# Reading a minibinder's interface with a UPF0235 protein

An arginine on a loop marks this site on UPF0235 protein Ga0061063_1888, from Pseudomonadota. Its side chain offers a binder positive charge, hydrogen-bond donors and a long surface to lie against.

Target sequence: MKTWLAVQDGTLRITLYVQPGARKTELAGEHDGALKIRLAAPPVDGKANAALVLWLAEALGVPRRCVCLVSGERSRNKLLVVDAPITADEVVARLAG

Starting minibinder, 82 residues: SEEELDEMLDALQDFADAYENGRLTDEGLIRTARQLRRLYREADEEHREEAQYVFRQFRAIARAYLRRTGRADLAEEVRLFR

Computed backbone of the complex, before any changes:
């Protein structure tokens, strides 16, 4: 089991360390047990969170409405919840594979 | 080799946050400019484009700050054109 992924109450919880202002969105390993992501979204105007949610939904192949930011709105350390019919193994394959 | 780029992205995020929340000061601007120049100089050549992109975003925010505060005189001092 990855340190950044947990199953709780039938949903998947993903812990991210987010660095906006990158030229392209890419996963960059782990930071203190979180999945590190360099995010191609401005660090201003509140656009990073929406870009992150969209990116994750697309990466996992789930509708955007299934992905919610539940903690860390104004922090690098963010917790996202995915409520969709995918397994933890599928998440790992799509994000780490 | 990616350590400098990671620090630059974190510094940019902290700088942008300070700007948006009204906490950015002239001293904070100068300190961030010096930090980013040092990190850029130390960064590996393979990350040069990424580091330049961080700098461009820093300069855009810095110019907005200086315009808002009426301190355009600081632009040359902090070398926003480089």
């Amino acid at each position: 089991m990855k340190t950044w992924l947990a199953v709780q109450d039938g949903t998947l919880r993903i812990t991210l360390y987010v660095q906006p202002g990158a030229r392209k969105t890419e996963l960059a390993g782990e930071h203190d047990g979180a999945l590190k992501i360099r995010l191609a979204a401005p660090p201003v105007d509140g656009k990073a969170n929406a870009a992150l949610v969209l990116w994750l939904a697309e990466a996992l192949g789930v509708p955007r409405r299934c992905v919610c930011l539940v903690s860390g709105e104004r922090s690098r350390n963010k917790l996202l919840v995915v409520d969709a019919p995918i397994t933890a193994d599928e998440v790992v394959a799509r994000l780490a594979g | 080799s990616e350590e400098e780029l990671d620090e630059m992205l974190d510094a940019l995020q902290d700088f942008a946050d300070a700007y948006e929340n009204g906490r950015l000061t002239d001293e904070g601007l100068i300190r961030t400019a010096r930090q980013l120049r040092r990190l850029y100089r130390e960064a590996d050549e393979e990350h040069r484009e990424e580091a330049q992109y961080v700098f461009r975003q820093f300069r855009a925010i810095a110019r907005a700050y200086l315009r808002r505060t009426g301190r355009a005189d600081l632009a040359e001092e902090v070398r926003l054109f480089r």

That arginine is target R76. Binder helix 1 runs past it, reaching from the target's strand residues Y17, Q19, K36 and R38 to its P43–D45 loop, while helix 3 meets the target's G21–R23 loop. Nothing here is measured: all structures and binding effects are computational predictions. Each variant is built on the parent, the best design so far, and compared with it.

## Helix 1 along the target

What does the change D10→E in helix 1 do?

It improves predicted binding, and this variant becomes the parent. Glutamate keeps the hydrogen bonds to target Y17 and Q19 and still rests against R76, but gives up the salt bridge and backbone hydrogen bond there. Binder L5, D6 and L9 gain contact with target R38, Q19 and A22, respectively, so the longer side chain may let the helix settle more closely.

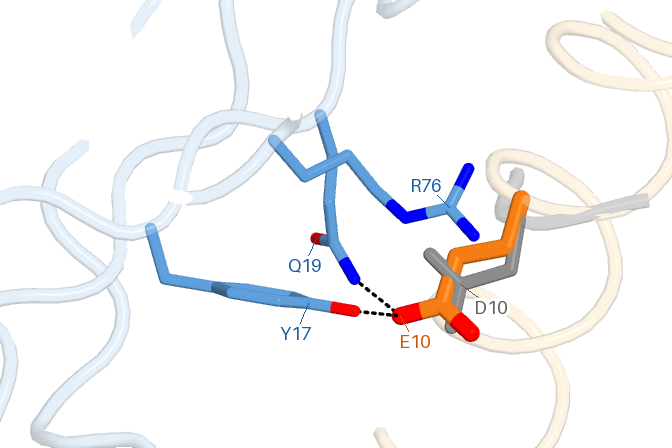
D10→E, with the old side chain gray, the new one orange, and target Y17, Q19 and R76 blue. The close-ups each come from a single predicted structure, whose polar contacts are dashed; a bond that most other predictions lack is treated as absent in the text.

How does D6→T, one turn earlier, fare?

The variant underperforms severely in silico. D6 touches target Q19 and forms salt bridges with K36 and R38, whereas the threonine variant cannot be placed reliably on the target. A neutral, branched side chain probably cannot replace an acid at this basic patch.

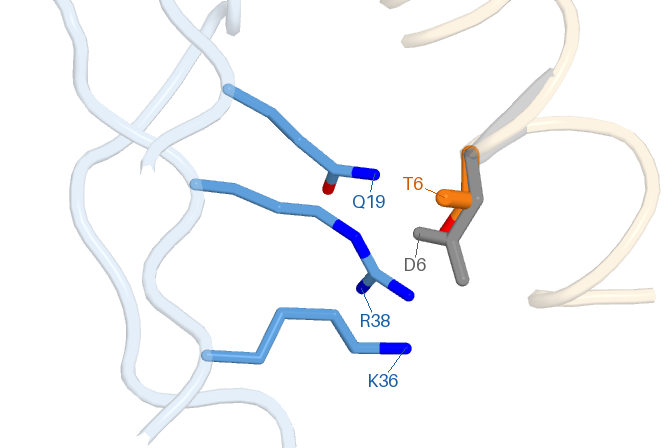
D6→T, laid onto the parent's pose, with target Q19, K36 and R38.

What follows from L12→F in helix 1?

Predicted binding is much worse. Either side chain meets target P43, but with phenylalanine, binder L5, D6 and L9 lose contact with target R38, Q19 and G21, respectively. The bulkier ring may nudge the helix out of place.

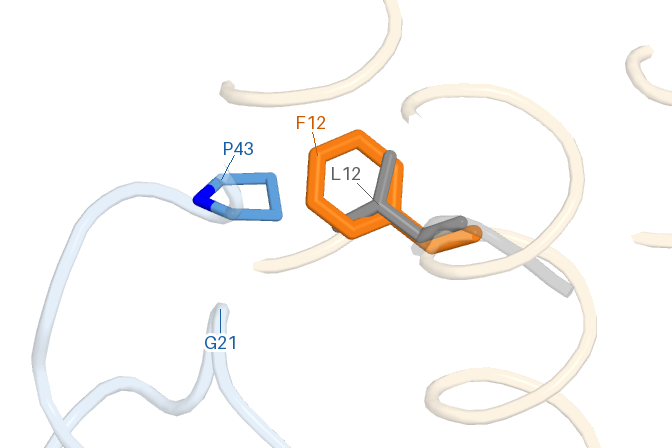
L12→F beside target G21 and P43.

## Around the target's P20–R23 stretch

What is the effect of Y53→H in helix 3?

The variant outperforms the parent in silico, so H53 is carried forward. The smaller ring lies against target A22 and R23, as tyrosine does. Distant binder E2 gains a backbone hydrogen bond to target R38, but the local contacts do not explain the improvement.

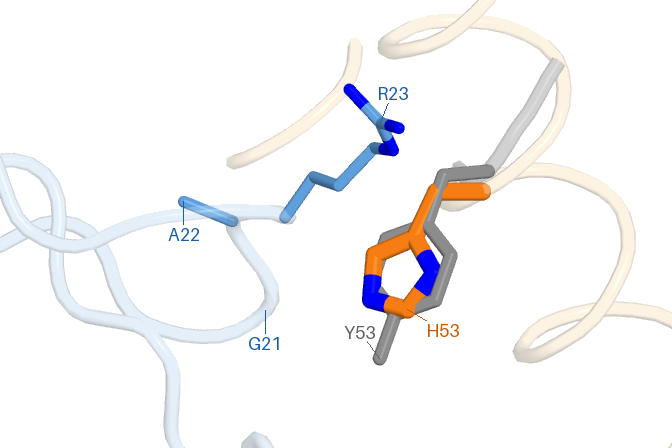
Y53→H beside target G21, A22 and R23.

How does Q13→M in helix 1 compare?

It is predicted to bind worse. Methionine keeps contact with target P20 and R76 and adds Q19, but loses glutamine's hydrogen bond to R76. The added nonpolar contact seems not to repay that loss.

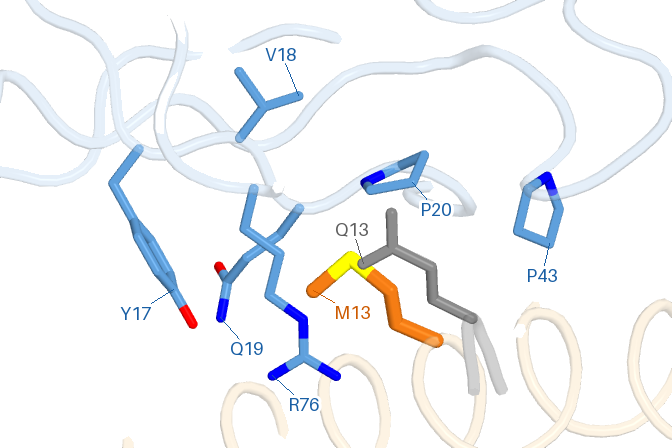
Q13→M among target Q19, P20 and R76.

What happens with V54→A in helix 3?

This variant underperforms in silico. Valine only grazes target G21, and alanine makes no lasting target contact. So faint a contact explains little, though valine may also support the binder's own fold.

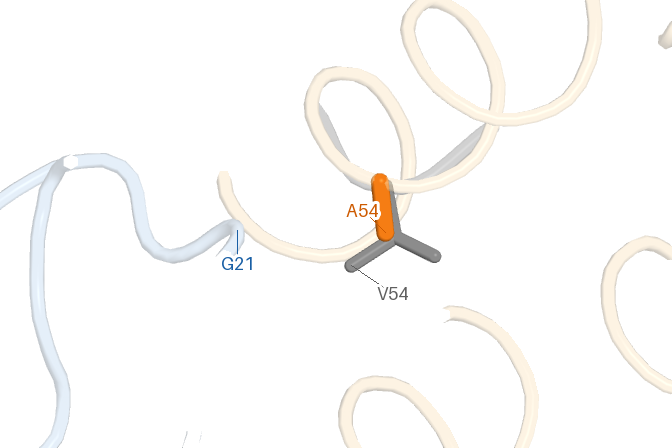
V54→A near target G21.

## The target's basic side chains

What comes of combining E10→D and Q13→M in helix 1 with A60→K and R68→K in helix 3?

Predicted binding falls sharply. D10 regains its salt bridge with target R76, while M13 loses the hydrogen bond to that arginine. Binder positions 60 and 68 have no stable target contact before or after. Both helix 1 residues fare worse in earlier single comparisons, making them plausible causes, although this variant isolates neither.

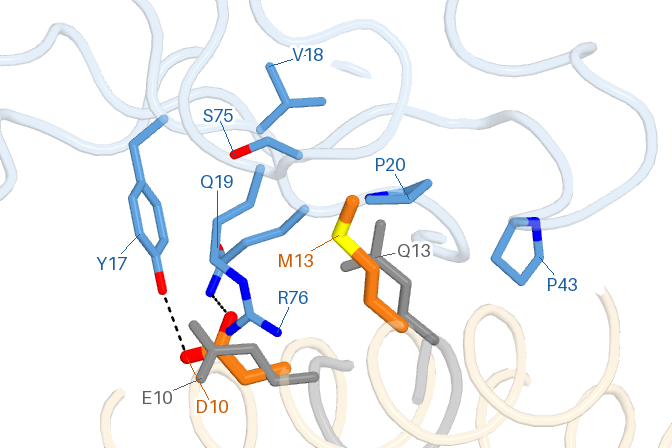
E10→D and Q13→M with target Y17, Q19, P20 and R76.

What does E2→R, in the binder's opening loop, do?

It worsens predicted binding. E2 has a salt bridge and a backbone hydrogen bond with target R38. Arginine pairs with target E26 instead and brings positive charge near R38, which also loses its contact with binder L5. Repulsion is a likely contributor.

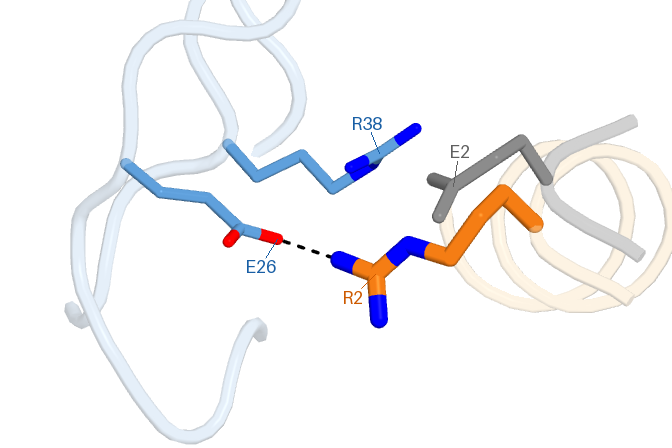
E2→R with target E26 and R38.

How do D6→E, Q13→K and E20→D in helix 1 fare alongside H53→N in helix 3?

Together they underperform by a wide margin in silico. No reliable bound arrangement emerges to compare with the parent's contacts at target K36, R38, R76 and R23. Lysine near target R76 could be repelled, but no single change can be blamed.

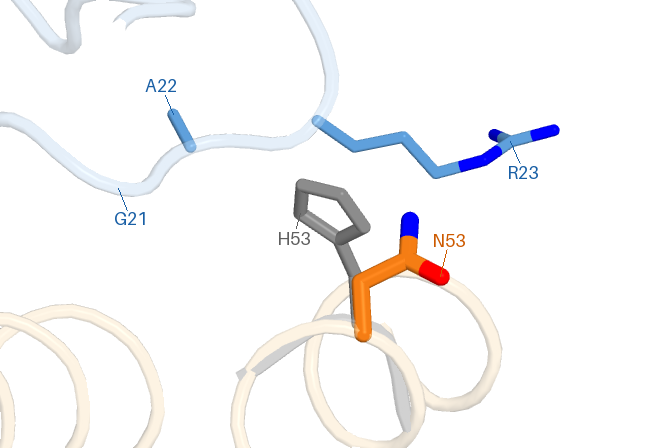
H53→N, laid onto the parent's pose, with target G21, A22 and R23.

What about E2→D in the opening loop?

Predicted binding is essentially unchanged, and the parent stays. Aspartate loses the backbone hydrogen bond to target R38 but keeps the salt bridge, suggesting that charge matters more than length here.

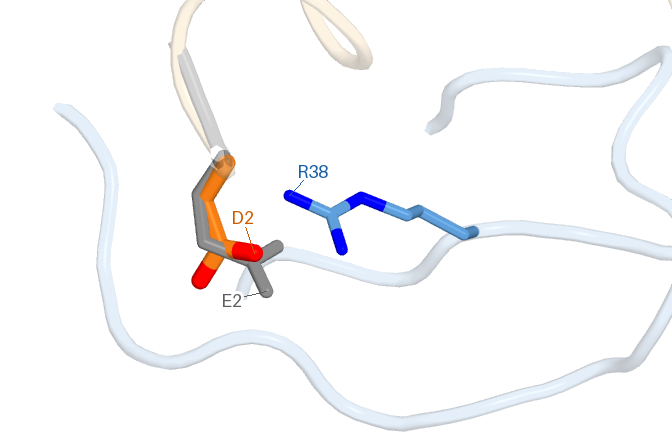
E2→D beside target R38.

What results from D6→E, E10→D and A16→T in helix 1, plus E49→H in helix 3?

The variant is predicted to bind far worse. E6 still pairs with target K36 and R38, and T16 still touches target P43. D10 gains a salt bridge to target R76 but loses the hydrogen bond to Y17, while H49 meets target R23 without the former salt bridge. These losses may contribute, but their effects cannot be separated.

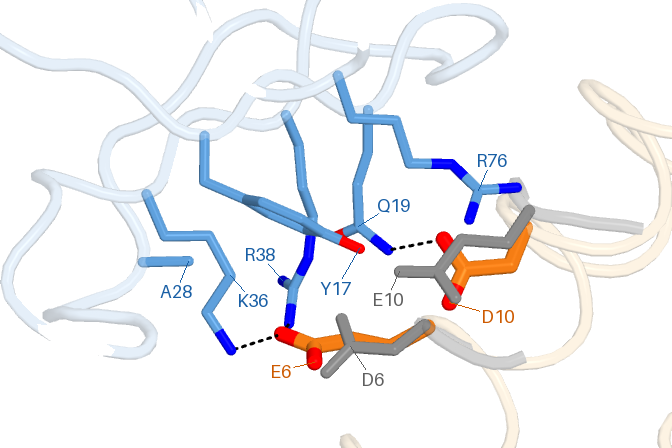
D6→E and E10→D with target Y17, Q19, K36, R38 and R76.

Where does E2→D lead when joined by E10→Q, D17→R and E20→V in helix 1?

The combination underperforms in silico. D2 keeps its salt bridge to target R38, but Q10 loses hydrogen bonds to target Q19 and R76, and V20 loses a faint touch on target V44. Binder R17 pairs with target D45 and bonds to the backbone of R74, yet also approaches the positive R76, which may offset those gains.

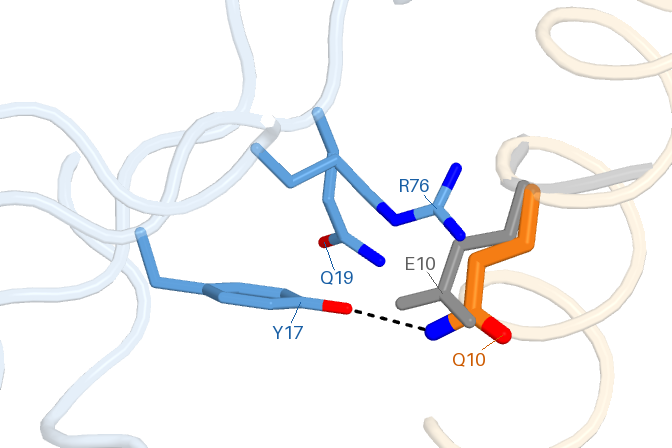
E10→Q with target Y17, Q19 and R76.

## The target's R74–R76 loop and its neighbours

What happens when Q13→F in helix 1 accompanies E50→D, R63→M and A64→R in helix 3?

This variant is predicted to bind better, and all four changes pass into the parent. Phenylalanine gives up the hydrogen bond to target R76 but extends its contact beyond P20 and R76 to R74 and S75. D50 forms a salt bridge with target R23, R64 gains one with target D45, and M63 stays off the interface. Broader contact and charge pairing could both help, though neither is isolated.

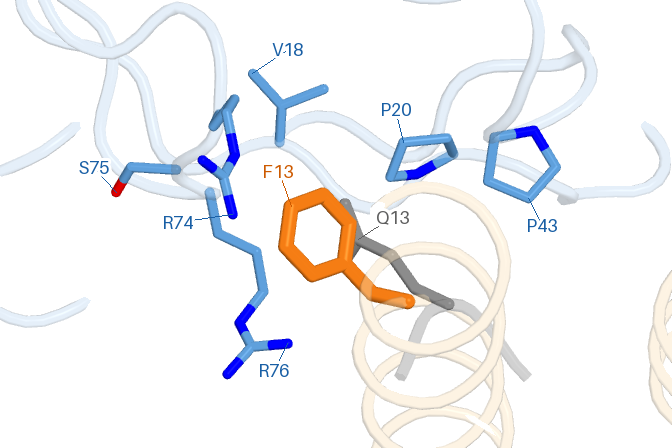
Q13→F with target P20, R74, S75 and R76.

How does E2→D fare with L9→M, E10→K and F13→W in helix 1?

Modelled binding is worse. D2 still pairs with target R38, but M9 loses contact with target G21 and W13 with target R74. K10 loses glutamate's hydrogen bonds and only brushes the surface, where its charge may suit target R76 poorly. Any of these could contribute.

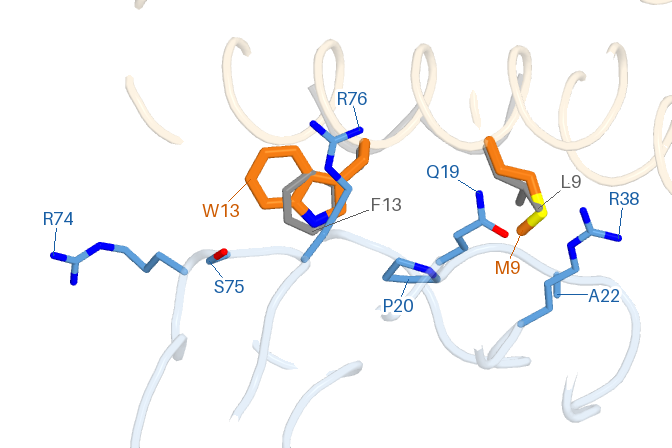
L9→M and F13→W with target Q19, P20, A22, R38, R74 and R76.

What does E10→F in helix 1 do alone?

It roughly matches the parent in silico, and E10 is retained. Phenylalanine loses the hydrogen bonds to target Y17 and R76 but still lies against the arginine. In this parent, contact from the ring may compensate for the polar bonds.

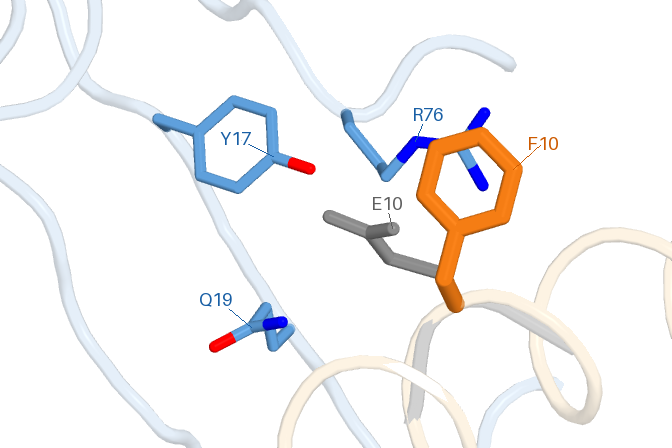
E10→F with target Y17, Q19 and R76.

And F13→D, a turn further along?

Predicted binding stays about level, so the parent keeps F13. Aspartate loses contact with target R74 and S75, keeps P20 and R76, and adds a salt bridge to R76. Charge pairing apparently substitutes for the ring's wider coverage.

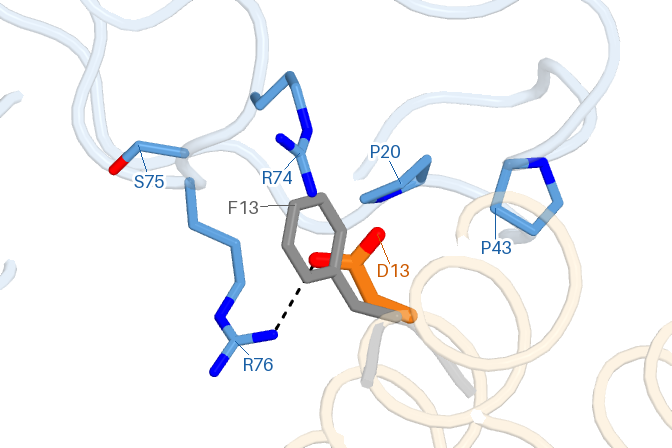
F13→D with target P20, R74, S75 and R76.

## Toward the target's P43–D45 loop

What is the result of E10→Y and N21→D in helix 1 with Q57→L and R64→Y in helix 3?

The variant underperforms heavily in silico. Y10 lies against target Y17, Q19 and R76 without hydrogen bonds, D21 loses the hydrogen bond to target R74, and Y64 loses the salt bridge to target D45. L57 keeps contact with target G21. The combined loss of polar links may be responsible.

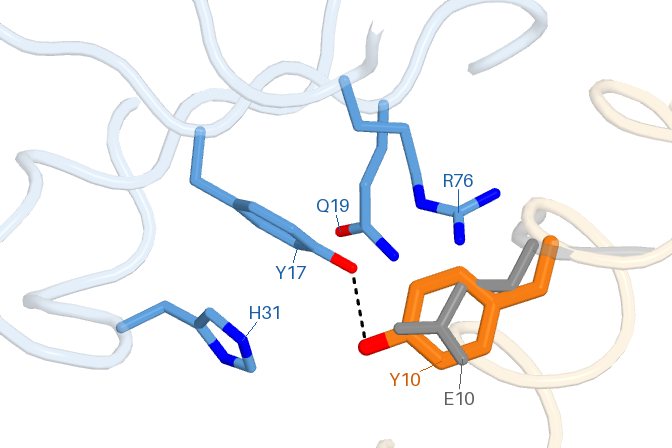
E10→Y with target Y17, Q19, H31 and R76.

How does E20→F, late in helix 1, compare?

It is predicted to bind much worse. Phenylalanine still touches target V44 and removes a negative charge near D45, but its side chain cannot make glutamate's hydrogen bond to the D45 backbone. Binder D6 also loses its hydrogen bond to target Q19, and binder L12 its contact with target G21, so the helix may shift.

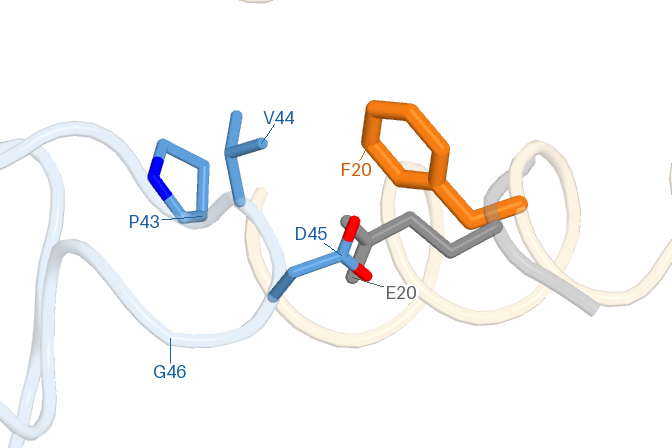
E20→F with target P43, V44, D45 and G46.

## The whole interface

The best design carries D10→E, Q13→F, E50→D, Y53→H, R63→M and A64→R, and is predicted to bind far better than the starting design.

Final sequence: SEEELDEMLEALFDFADAYENGRLTDEGLIRTARQLRRLYREADEEHREDAQHVFRQFRAIAMRYLRRTGRADLAEEVRLFR

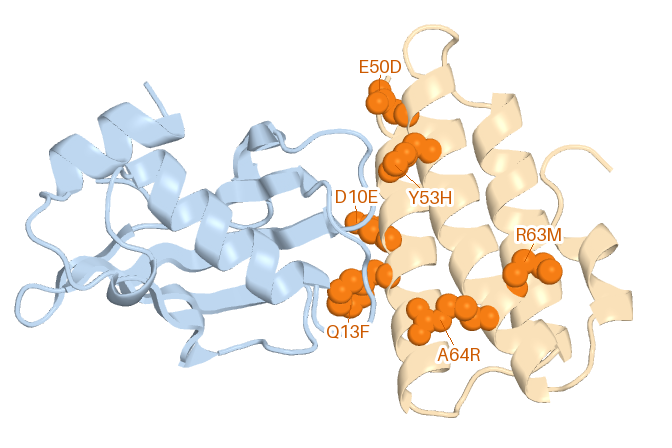
The final complex, with the target pale blue, the binder pale orange, and side chains that differ from the start as orange spheres.

The predictions favor acids facing the target's basic residues: aspartate at binder position 6 for target K36 and R38, and either acid at position 2 for R38. The best design also pairs binder D14 with target R76, binder E49 and D50 with target R23, and binder R64 with target D45, though none of these is tested alone.

Near target R76, binder position 10 favors glutamate over aspartate, with phenylalanine comparable in the final design. Position 13 does about equally well with phenylalanine or aspartate, while methionine trails glutamine. Elsewhere on the binder, the predictions favor leucine at 12, glutamate at 20, histidine at 53 and valine at 54. They argue against arginine at 2, threonine at 6, alanine at 54, and a bulky phenylalanine at 12 or 20.